Interviewer: The target is a HigB family toxin from a Deinococcus type II toxin-antitoxin system: MNVITSATLRRVQAEYPDAAAALEEWHTIVRRSTFANFAEIRDAFATASWVGPDYVIFNIRGNHYRLITRVNFPYQSFFLKHFLTHTEYDHWEP

The starting binder is an antibody Fv, numbered sequentially along each chain: VH: EVQLVQSGAEVKKPGSSVKVSCKASGGIFSYFRYSWVRQAPGQGLEWMGGIIPLLDLINYAQKFQGRVTITADESTSTAYMELSSLRSEDTAVYYCARGPIGETVLYSWGQGTLVTVSS VL: NFMLTQPHSVSESPGKTVTISCTRSSGSFSDSPVYWYQQRPGSAPTTVIYRNTERPSGVPDRFSGSIDSSSNSASLTISGLKTEDEADYYCQSSEESTSAIVFGGGTKLTVL

Computed backbone of the complex, before any changes:
């Protein structure tokens, strides 16, 4: 699947160097995949979350970051929307 | 500490509208899911709708579609719920609650706002 | 959409164990988890079980949650009942596609 845009991904990796390797691993899996629905995304990313109608949230570098995307299955694309730290995203700490 | 502080109790006449506010503290306001839940006297919890300000997503329970309006103002860190065409059956405590965007758990709750609809 | 069905009331003696059921009419708790809330009179609900089985910090270990896939039901179990456990208990889940929130009808627990 495509990532829209690769320039945005590179900027996020530069801004958050400690997430860069995890984001590259995520990008590698996505680029090699042809997901038809969210169930197939969850098979590849067990901690991914669905927020209707078309948002998918990935955990990056374990629980440290959240990558918020929109998915378009016909276009086989993820659109990068937000990149948040765990503290910014979750108010609940076990 | 996460806190949700709601506006005070209101007494309304049938056919009027009420707007309840919910001021949030702790975390970045837009990075949460905010829900409105009501409870009539002696009754259970009833979800009315919710908003995710970061994503501009609003979702209403089918029962309230057309009568409820949920909004958020990031500049004041405040969520709002407005219920129109009030009836006596709308007499209830109205709660705001919040949780993470990716889950539907309602971890933090406001103190509740009693709305009484009487003639 | 779906419904969550709970018994209207349950009662048991102090020191005993009670189980409160929550049956889902369609869909699965593996796709949309259950959360459990305790509500004491005059207070807002508080979370006692997170994601089917997890206990939030500060919740006594005598509270536990479980799932039975064969009956499409969730259970809240409270062992070693105390008088302070007397409250209303709600299960909550969501519609997977829309994230619309659904509560069970609530269960009044009486500790005699």
């Amino acid at each position: 699947m495509n990532v829209i845009t690769s320039a945005t991904l590179r900027r996020v990796q530069a801004e958050y160097p400690d997430a860069a390797a995890a984001l590259e691993e995520w990008h590698t899996i996505v680029r090699r995949s042809t997901f038809a629905n969210f169930a197939e995304i969850r098979d590849a990313f067990a901690t991914a979350s669905w927020v209707g109608p078309d948002y998918v949230i990935f955990n990056i570098r374990g629980n440290h970051y959240r990558l918020i995307t929109r998915v378009n299955f016909p276009y086989q694309s993820f659109f990068l929307k937000h990149f948040l730290t765990h503290t910014e995203y979750d108010h609940w700490e076990p | 500490e996460v806190q949700l502080v709601q506006s005070g109790a209101e007494v309304k006449k049938p056919g009027s509208s009420v707007k309840v506010s919910c001021k949030a503290s702790g975390g970045i306001f837009s990075y949460f899911r905010y829900s409105w839940v009501r409870q009539a006297p002696g009754q259970g919890l009833e979800w009315m709708g919710g908003i995710i300000p970061l994503l501009d997503l609003i979702n209403y329970a089918q029962k309230f579609q057309g009568r409820v309006t949920i909004t958020a103002d990031e500049s004041t860190s405040t969520a709002y719920m407005e219920l129109s065409s009030l009836r006596s059956e709308d007499t209830a405590v109205y709660y705001c609650a919040r949780g993470p965007i990716g889950e539907t758990v309602l971890y933090s709750w406001g103190q509740g706002t009693l709305v009484t609809v009487s003639s | 959409n779906f419904m969550l069905t709970q018994p209207h009331s349950v009662s048991e003696s102090p020191g005993k164990t009670v189980t409160i059921s929550c049956t889902r009419s369609s869909g699965s708790f593996s796709d949309s988890p259950v959360y459990w809330y305790q509500q004491r009179p005059g207070s807002a609900p508080t979370t006692v079980i997170y994601r089917n089985t997890e206990r939030p910090s500060g919740v006594p270990d005598r509270f536990s949650g479980s799932i039975d896939s064969s009956s499409n039901s969730a259970s809240l179990t409270i062992s070693g009942l105390k008088t302070e456990d007397e409250a209303d208990y709600y299960c909550q889940s969501s519609e997977e596609s829309t994230s619309a929130i659904v509560f069970g009808g609530g269960t009044k627990l009486t500790v005699l």

Where do they meet?

Designer: Heavy-chain loops cover the target's strand residues Tyr55, Ile57, His82 and Leu84, along with Glu88, Tyr89 and His91. Both chains meet target Trp92, and CDR-L3 lies near target Trp50. All structures, and all verdicts on whether binding rises, falls or holds, are computed rather than measured. Each mutant is built on and compared with the best design so far, the template.

Interviewer: Heavy-chain Arg33 grazes target Val51, heavy-chain Leu54 rests on target His82, and light-chain Ser97 skims target Trp50 and Gly52. Would heavy-chain R33V + heavy-chain L54Q + light-chain S97Q help or hurt the interaction?

Designer: Hurt, badly, in the prediction. No reliable pose emerges. Losing the hydrophobic leucine in CDR-H2 may matter, but the changes cannot be separated.

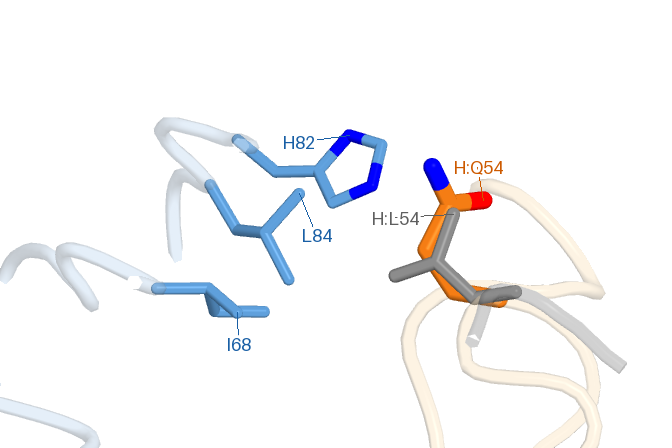
Heavy-chain L54Q beside target Ile68, His82 and Leu84, with the old side chain gray, the new one orange and target residues blue. Each close-up shows one of several predicted models, with close polar atoms joined by dashes; the discussion ignores those that don't recur across predictions.

Interviewer: In CDR-H3, Ile101 sits against target Ile57 and Tyr89. Does the heavy-chain I101M mutant retain less affinity than the template?

Designer: No, predicted affinity is about the same, and isoleucine stays. Methionine keeps those contacts and reaches target Ile68, suggesting that either hydrophobic side chain suits this patch.

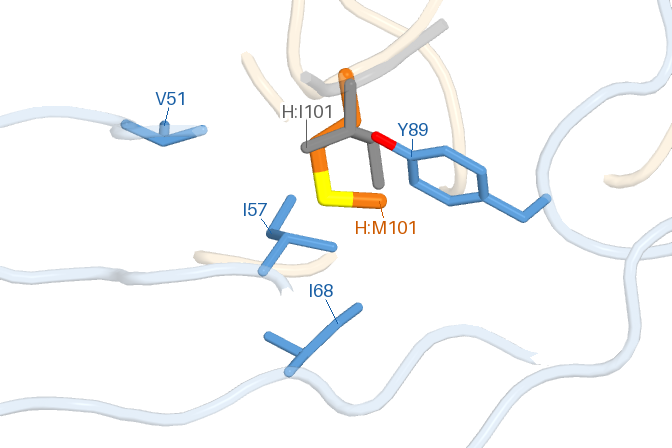
Heavy-chain I101M with target Val51, Ile57, Ile68 and Tyr89.

Interviewer: Ser99 in CDR-L3 only brushes target Trp50 and Gly52. With light-chain S99N, would binding get stronger?

Designer: Yes, it is predicted to, and this becomes the template. Asparagine hydrogen-bonds to the backbone of target Gly52, probably because its amide reaches farther than serine's hydroxyl. Heavy-chain Pro100 and Val105 also settle against target Trp92, while light-chain Pro56 leaves it.

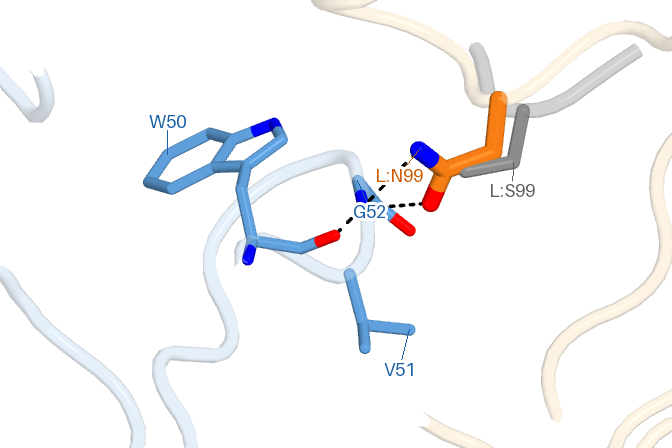
Light-chain S99N with target Trp50, Val51 and Gly52.

Interviewer: Heavy-chain Tyr31 lies against target Leu84 and Glu88, heavy-chain Leu54 meets target His82, and light-chain Ser57 grazes target Pro94. Does heavy-chain Y31F + heavy-chain L54I + light-chain S57D sacrifice binding strength?

Designer: Yes, a great deal of predicted strength. Phenylalanine and isoleucine keep the old partners, while aspartate finds no lasting one. The contacts don't explain so large a drop.

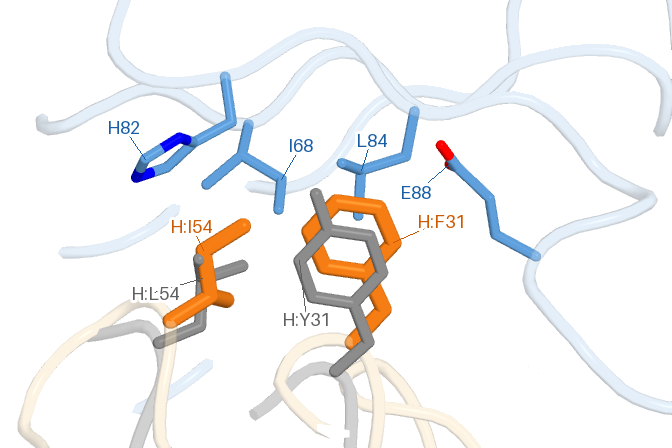
Heavy-chain Y31F + L54I with target Ile68, His82, Leu84 and Glu88.

Interviewer: The backbone of light-chain Ser97 now hydrogen-bonds to target Trp50. Would light-chain S97D count as affinity-maturing?

Designer: No, computed affinity stays flat, so serine remains. The bond persists, plausibly because a backbone interaction doesn't require serine's side chain.

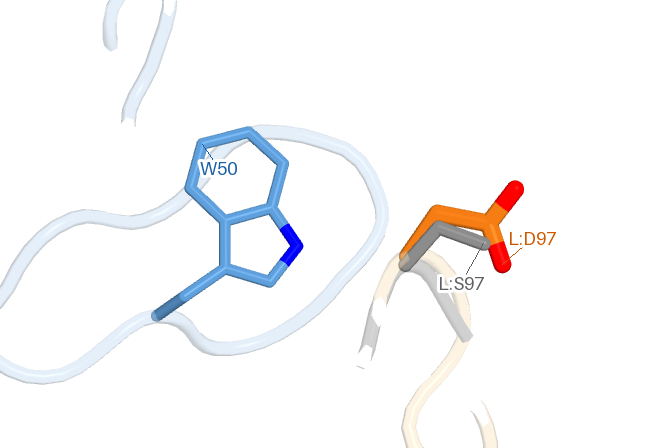
Light-chain S97D beside target Trp50.

Interviewer: Heavy-chain Leu54 and Pro100 lean on target His82 and Trp92, respectively. Does heavy-chain L54W + P100V strengthen or weaken the complex?

Designer: It weakens the modelled complex greatly, leaving no trustworthy arrangement. Tryptophan may be too bulky there, or losing proline may loosen CDR-H3.

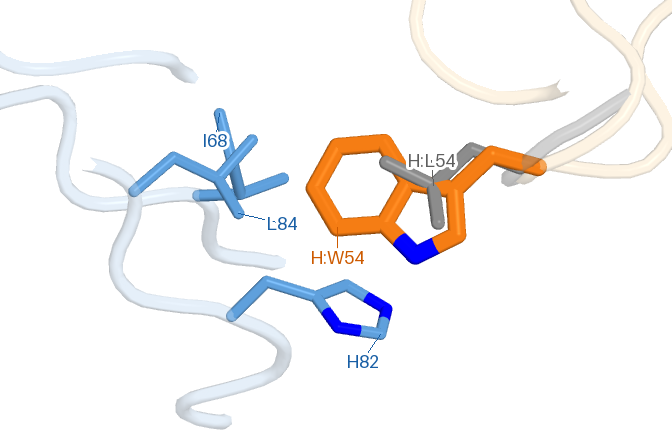
Heavy-chain L54W with target Ile68, His82 and Leu84.

Interviewer: Heavy-chain Tyr31 covers target Leu84 and Glu88, and light-chain Tyr50, in the framework, covers target Trp92 and Pro94. Would heavy-chain Y31K + light-chain Y50Q help or hurt?

Designer: Hurt, by a wide predicted margin. Lysine keeps the packing and forms a salt bridge with target Glu88, but glutamine makes no stable contact, and heavy-chain Glu103 approaches the like-charged target Glu93. Lost aromatic packing and repulsion may outweigh the bridge.

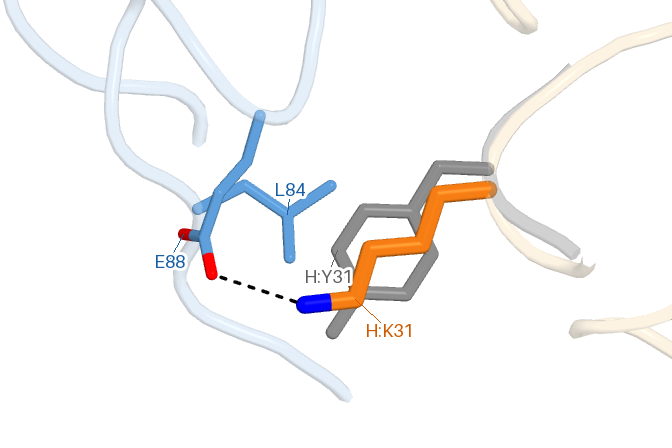
Heavy-chain Y31K with target Leu84 and Glu88.

Interviewer: Heavy-chain Phe32 rests on target His91, and light-chain Glu96 skims target Phe38 and Trp50. Does heavy-chain F32H + light-chain E96L retain less affinity than the template?

Designer: No, it is predicted to hold more, and both changes carry forward. Histidine only brushes target Tyr89 and His91, and leucine grazes target Trp50. Elsewhere, heavy-chain Ile101 gains packing against target Tyr89, and light-chain Pro56 returns to target Trp92. Removing a charge beside aromatic residues might help, though neither change is isolated.

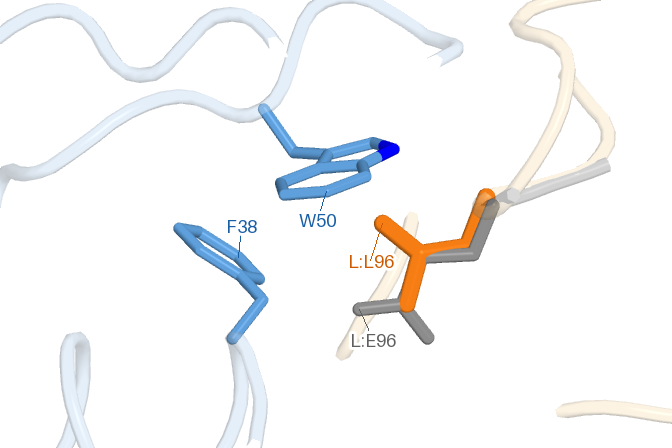
Light-chain E96L with target Phe38 and Trp50.

Interviewer: Ser30 in CDR-L1 scarcely reaches target Arg42. With light-chain S30D, would binding get stronger?

Designer: No, expected binding stays about the same, as does the template. Aspartate remains at the fringe of that arginine, apparently too peripheral for a salt bridge.

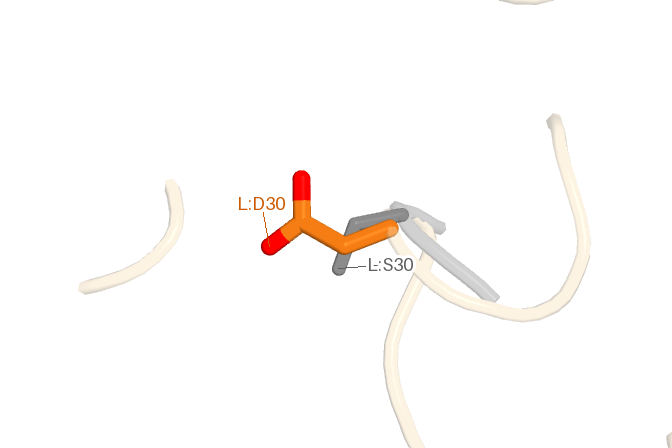
Light-chain S30D, with no target residue close enough to draw.

Interviewer: Light-chain Asp31 grazes target Arg42. Light-chain Ser97 bonds to target Trp50, and light-chain Asn99 to the backbone of target Trp50 and Gly52. Does light-chain D31I + S97N + N99S sacrifice strength?

Designer: Yes, predicted strength falls. Isoleucine finds target Phe38 and Ala39, and serine still bonds to Gly52, but both CDR-L3 positions lose their hydrogen bonds to Trp50. The new packing seemingly cannot compensate.

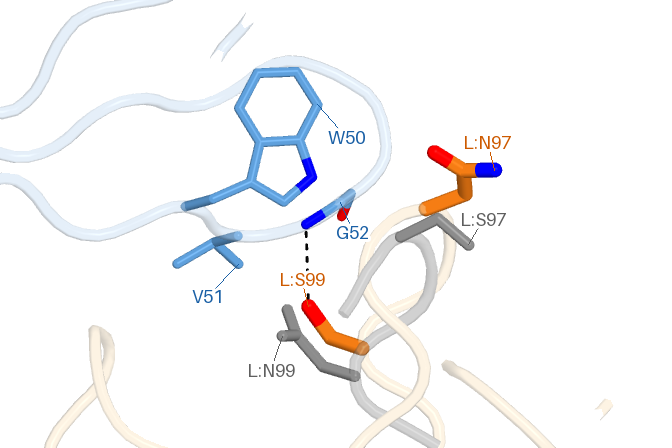
Light-chain S97N + N99S with target Trp50, Val51 and Gly52.

Interviewer: Heavy-chain Gly27 hardly meets target His91, while light-chain Asn99 holds the target backbone at Trp50 and Gly52. Would heavy-chain G27E + light-chain N99W mature affinity?

Designer: No, it sharply erodes computed affinity. Glutamate packs against and hydrogen-bonds to target His91, but tryptophan merely brushes Gly52. Losing asparagine's bonds is the likelier cause.

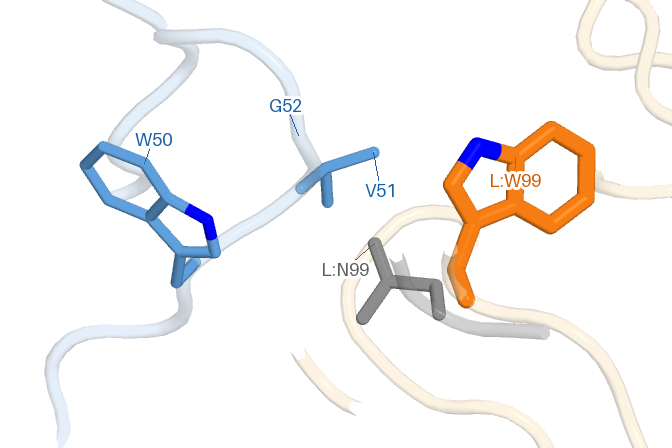
Light-chain N99W with target Trp50, Val51 and Gly52.

Interviewer: Heavy-chain His32 skims target Tyr89 and His91, light-chain Leu96 skims target Trp50, and light-chain Asn99 has those same bonds. Does heavy-chain H32F + light-chain L96F + light-chain N99E strengthen or weaken the complex?

Designer: It is predicted to weaken it severely. The heavy-chain phenylalanine presses on target Tyr89 and His91, the light-chain one on Phe38 and Trp50, and glutamate meets Val51 and bonds to Gly52. However, CDR-L3 loses its hydrogen bonds to target Trp50, and heavy-chain Gly102 its bond to target Tyr89. Those may matter more than extra packing.

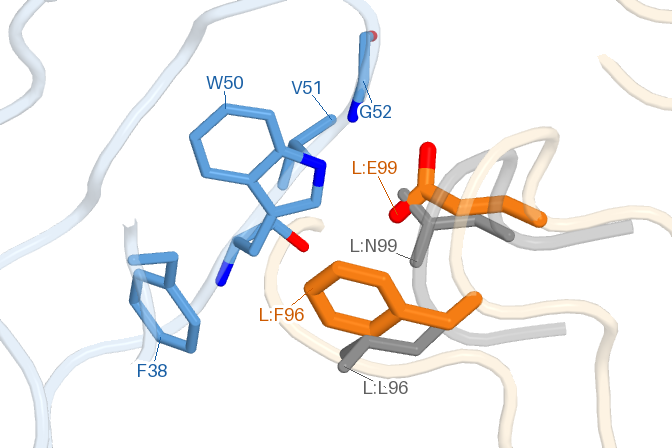
Light-chain L96F + N99E with target Phe38, Trp50, Val51 and Gly52.

Interviewer: Heavy-chain Leu57 sits on target Tyr55, and the backbone of heavy-chain Gly102 bonds to target Tyr89. Would heavy-chain L57I + G102A help or hurt?

Designer: Neither, really, by prediction, so the template stands. Both contacts survive and isoleucine adds target Pro53, while light-chain Asn99 loses its bond to target Trp50. Gains and losses may cancel.

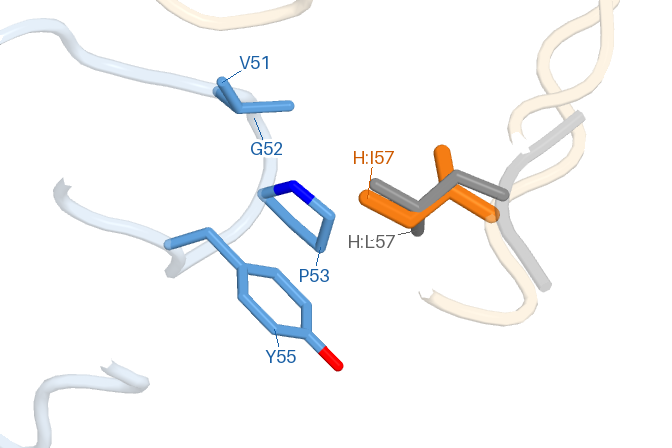
Heavy-chain L57I with target Val51, Gly52, Pro53 and Tyr55.

Interviewer: Again heavy-chain Leu57 touches target Tyr55, while light-chain Ser97 and Asn99 bond to the target's Trp50 to Gly52 stretch. Does heavy-chain L57I + light-chain S97N + light-chain N99S retain less affinity?

Designer: Yes, it is predicted to retain less. Isoleucine stays on target Tyr55, but both light-chain replacements make only glancing contact. That points to the lost hydrogen bonds, consistent with asparagine's earlier advantage over serine at 99.

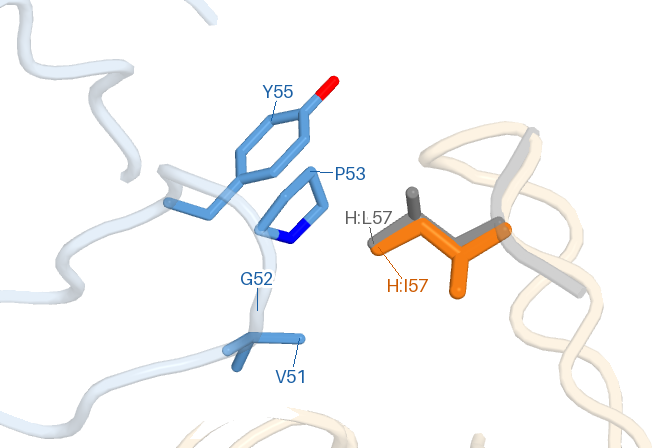
Heavy-chain L57I beside target Val51, Gly52, Pro53 and Tyr55.

Interviewer: Heavy-chain Tyr31 contacts target Leu84 and Glu88, heavy-chain Val105 contacts target Trp92, and light-chain Ser97 bonds to target Trp50. With heavy-chain Y31T + heavy-chain V105F + light-chain S97Y, would binding get stronger?

Designer: Yes, modelled binding strengthens, making this the template. Threonine keeps target Leu84 and hydrogen-bonds to the backbone of Glu88. Phenylalanine lies against Trp92, and tyrosine packs against Trp50 while preserving the backbone bond. Rings meeting the target's tryptophans without costing hydrogen bonds could explain it, but no single change can take credit.

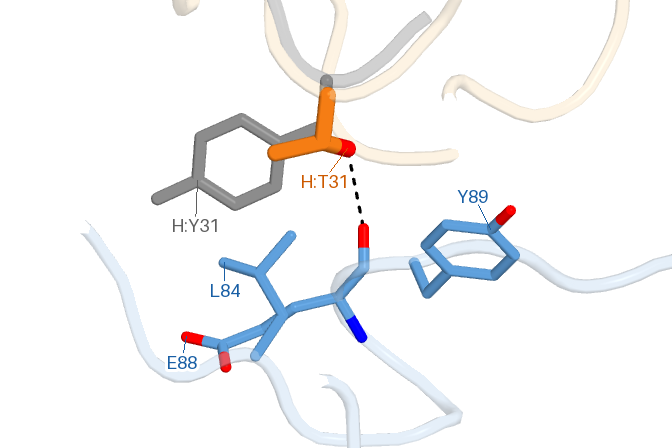
Heavy-chain Y31T with target Leu84, Glu88 and Tyr89.

Interviewer: Heavy-chain His32 brushes target Glu88 through Asp90, heavy-chain Gly102 bonds to target Ser49 and Tyr89, and light-chain Tyr97 holds target Trp50. Does heavy-chain H32Y + heavy-chain G102A + light-chain Y97N sacrifice strength?

Designer: Yes, the predicted loss is large. The new tyrosine meets target His91, but alanine and asparagine lose their positions' hydrogen bonds, and the ring against target Trp50 is gone. Alanine was tolerated earlier, so any harm from it probably depends on its surroundings.

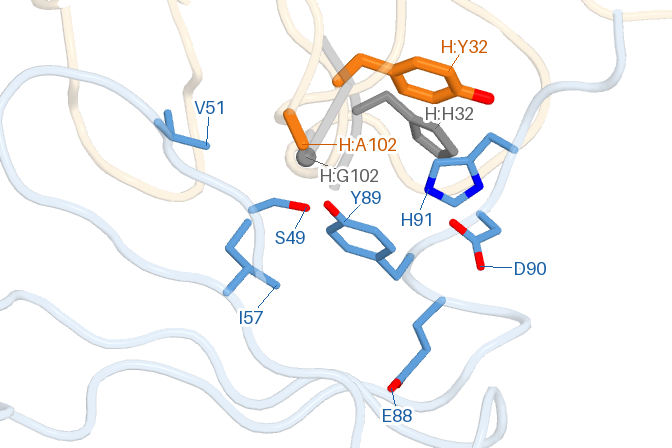
Heavy-chain H32Y + G102A with target Ser49, Val51, Ile57 and Glu88 through His91.

Interviewer: Heavy-chain Leu57 rests on target Tyr55, light-chain Pro56 on target Trp92, and light-chain Leu96 now on target Phe38. Would heavy-chain L57Q + light-chain P56L + light-chain L96W be affinity-maturing?

Designer: No, it erodes predicted affinity. Those contacts persist, with leucine adding target Pro94 and tryptophan adding target Trp50, though light-chain Asp31 loses a backbone bond to target Arg42. The contacts offer no clear explanation.

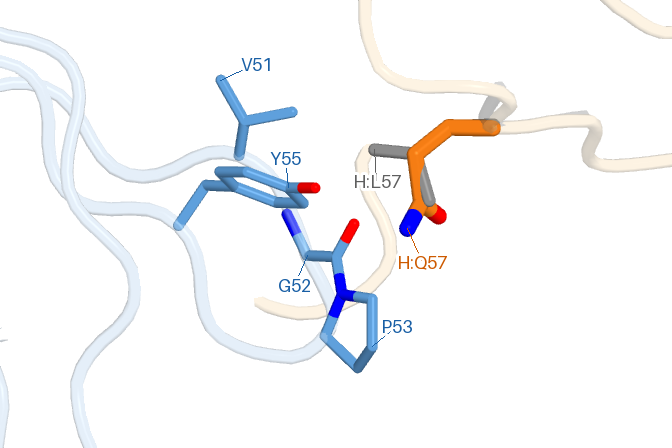
Heavy-chain L57Q with target Val51, Gly52, Pro53 and Tyr55.

Interviewer: Which design comes out best overall?

Designer: The one carrying heavy-chain Y31T + F32H + V105F and light-chain E96L + S97Y + S99N. It is predicted to bind far better than the start, with a confidently modelled interface: VH: EVQLVQSGAEVKKPGSSVKVSCKASGGIFSTHRYSWVRQAPGQGLEWMGGIIPLLDLINYAQKFQGRVTITADESTSTAYMELSSLRSEDTAVYYCARGPIGETFLYSWGQGTLVTVSS VL: NFMLTQPHSVSESPGKTVTISCTRSSGSFSDSPVYWYQQRPGSAPTTVIYRNTERPSGVPDRFSGSIDSSSNSASLTISGLKTEDEADYYCQSSELYTNAIVFGGGTKLTVL

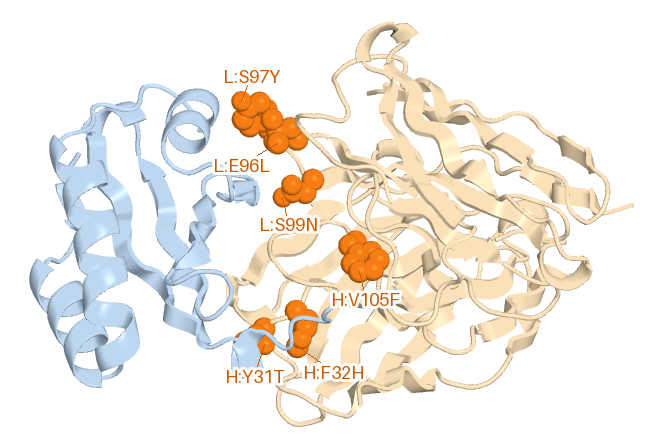
The whole final complex, with the target pale blue, the binder pale orange and side chains that differ from the start as orange spheres.

Interviewer: So what does this target want from a binder?

Designer: The predictions favor hydrogen bonds along the target's Ser49 to Gly52 stretch, surrounded by hydrophobic packing. Light-chain Asn99 has the clearest support, since it helps on its own. The backbones of light-chain Tyr97 and heavy-chain Gly102 bond to the same stretch.

They also favor aromatics against the target's tryptophans: light-chain Tyr97 on Trp50, and heavy-chain Phe105 and Tyr107 on Trp92. Aliphatic side chains cover much of the rest, with heavy-chain Leu54 on target His82, heavy-chain Leu55 and Leu57 on target Tyr55, heavy-chain Ile101 on target Ile57, and light-chain Leu96 on target Phe38. Small, polar heavy-chain Thr31 suits target Leu84 and Glu88.

They disfavor replacing heavy-chain Leu54 or light-chain Tyr50 or Asn99, and putting asparagine at light-chain 97 or a large ring at light-chain 96, although these warnings all come from combined changes. Above all, avoid trading the CDR-L3 hydrogen bonds for extra packing.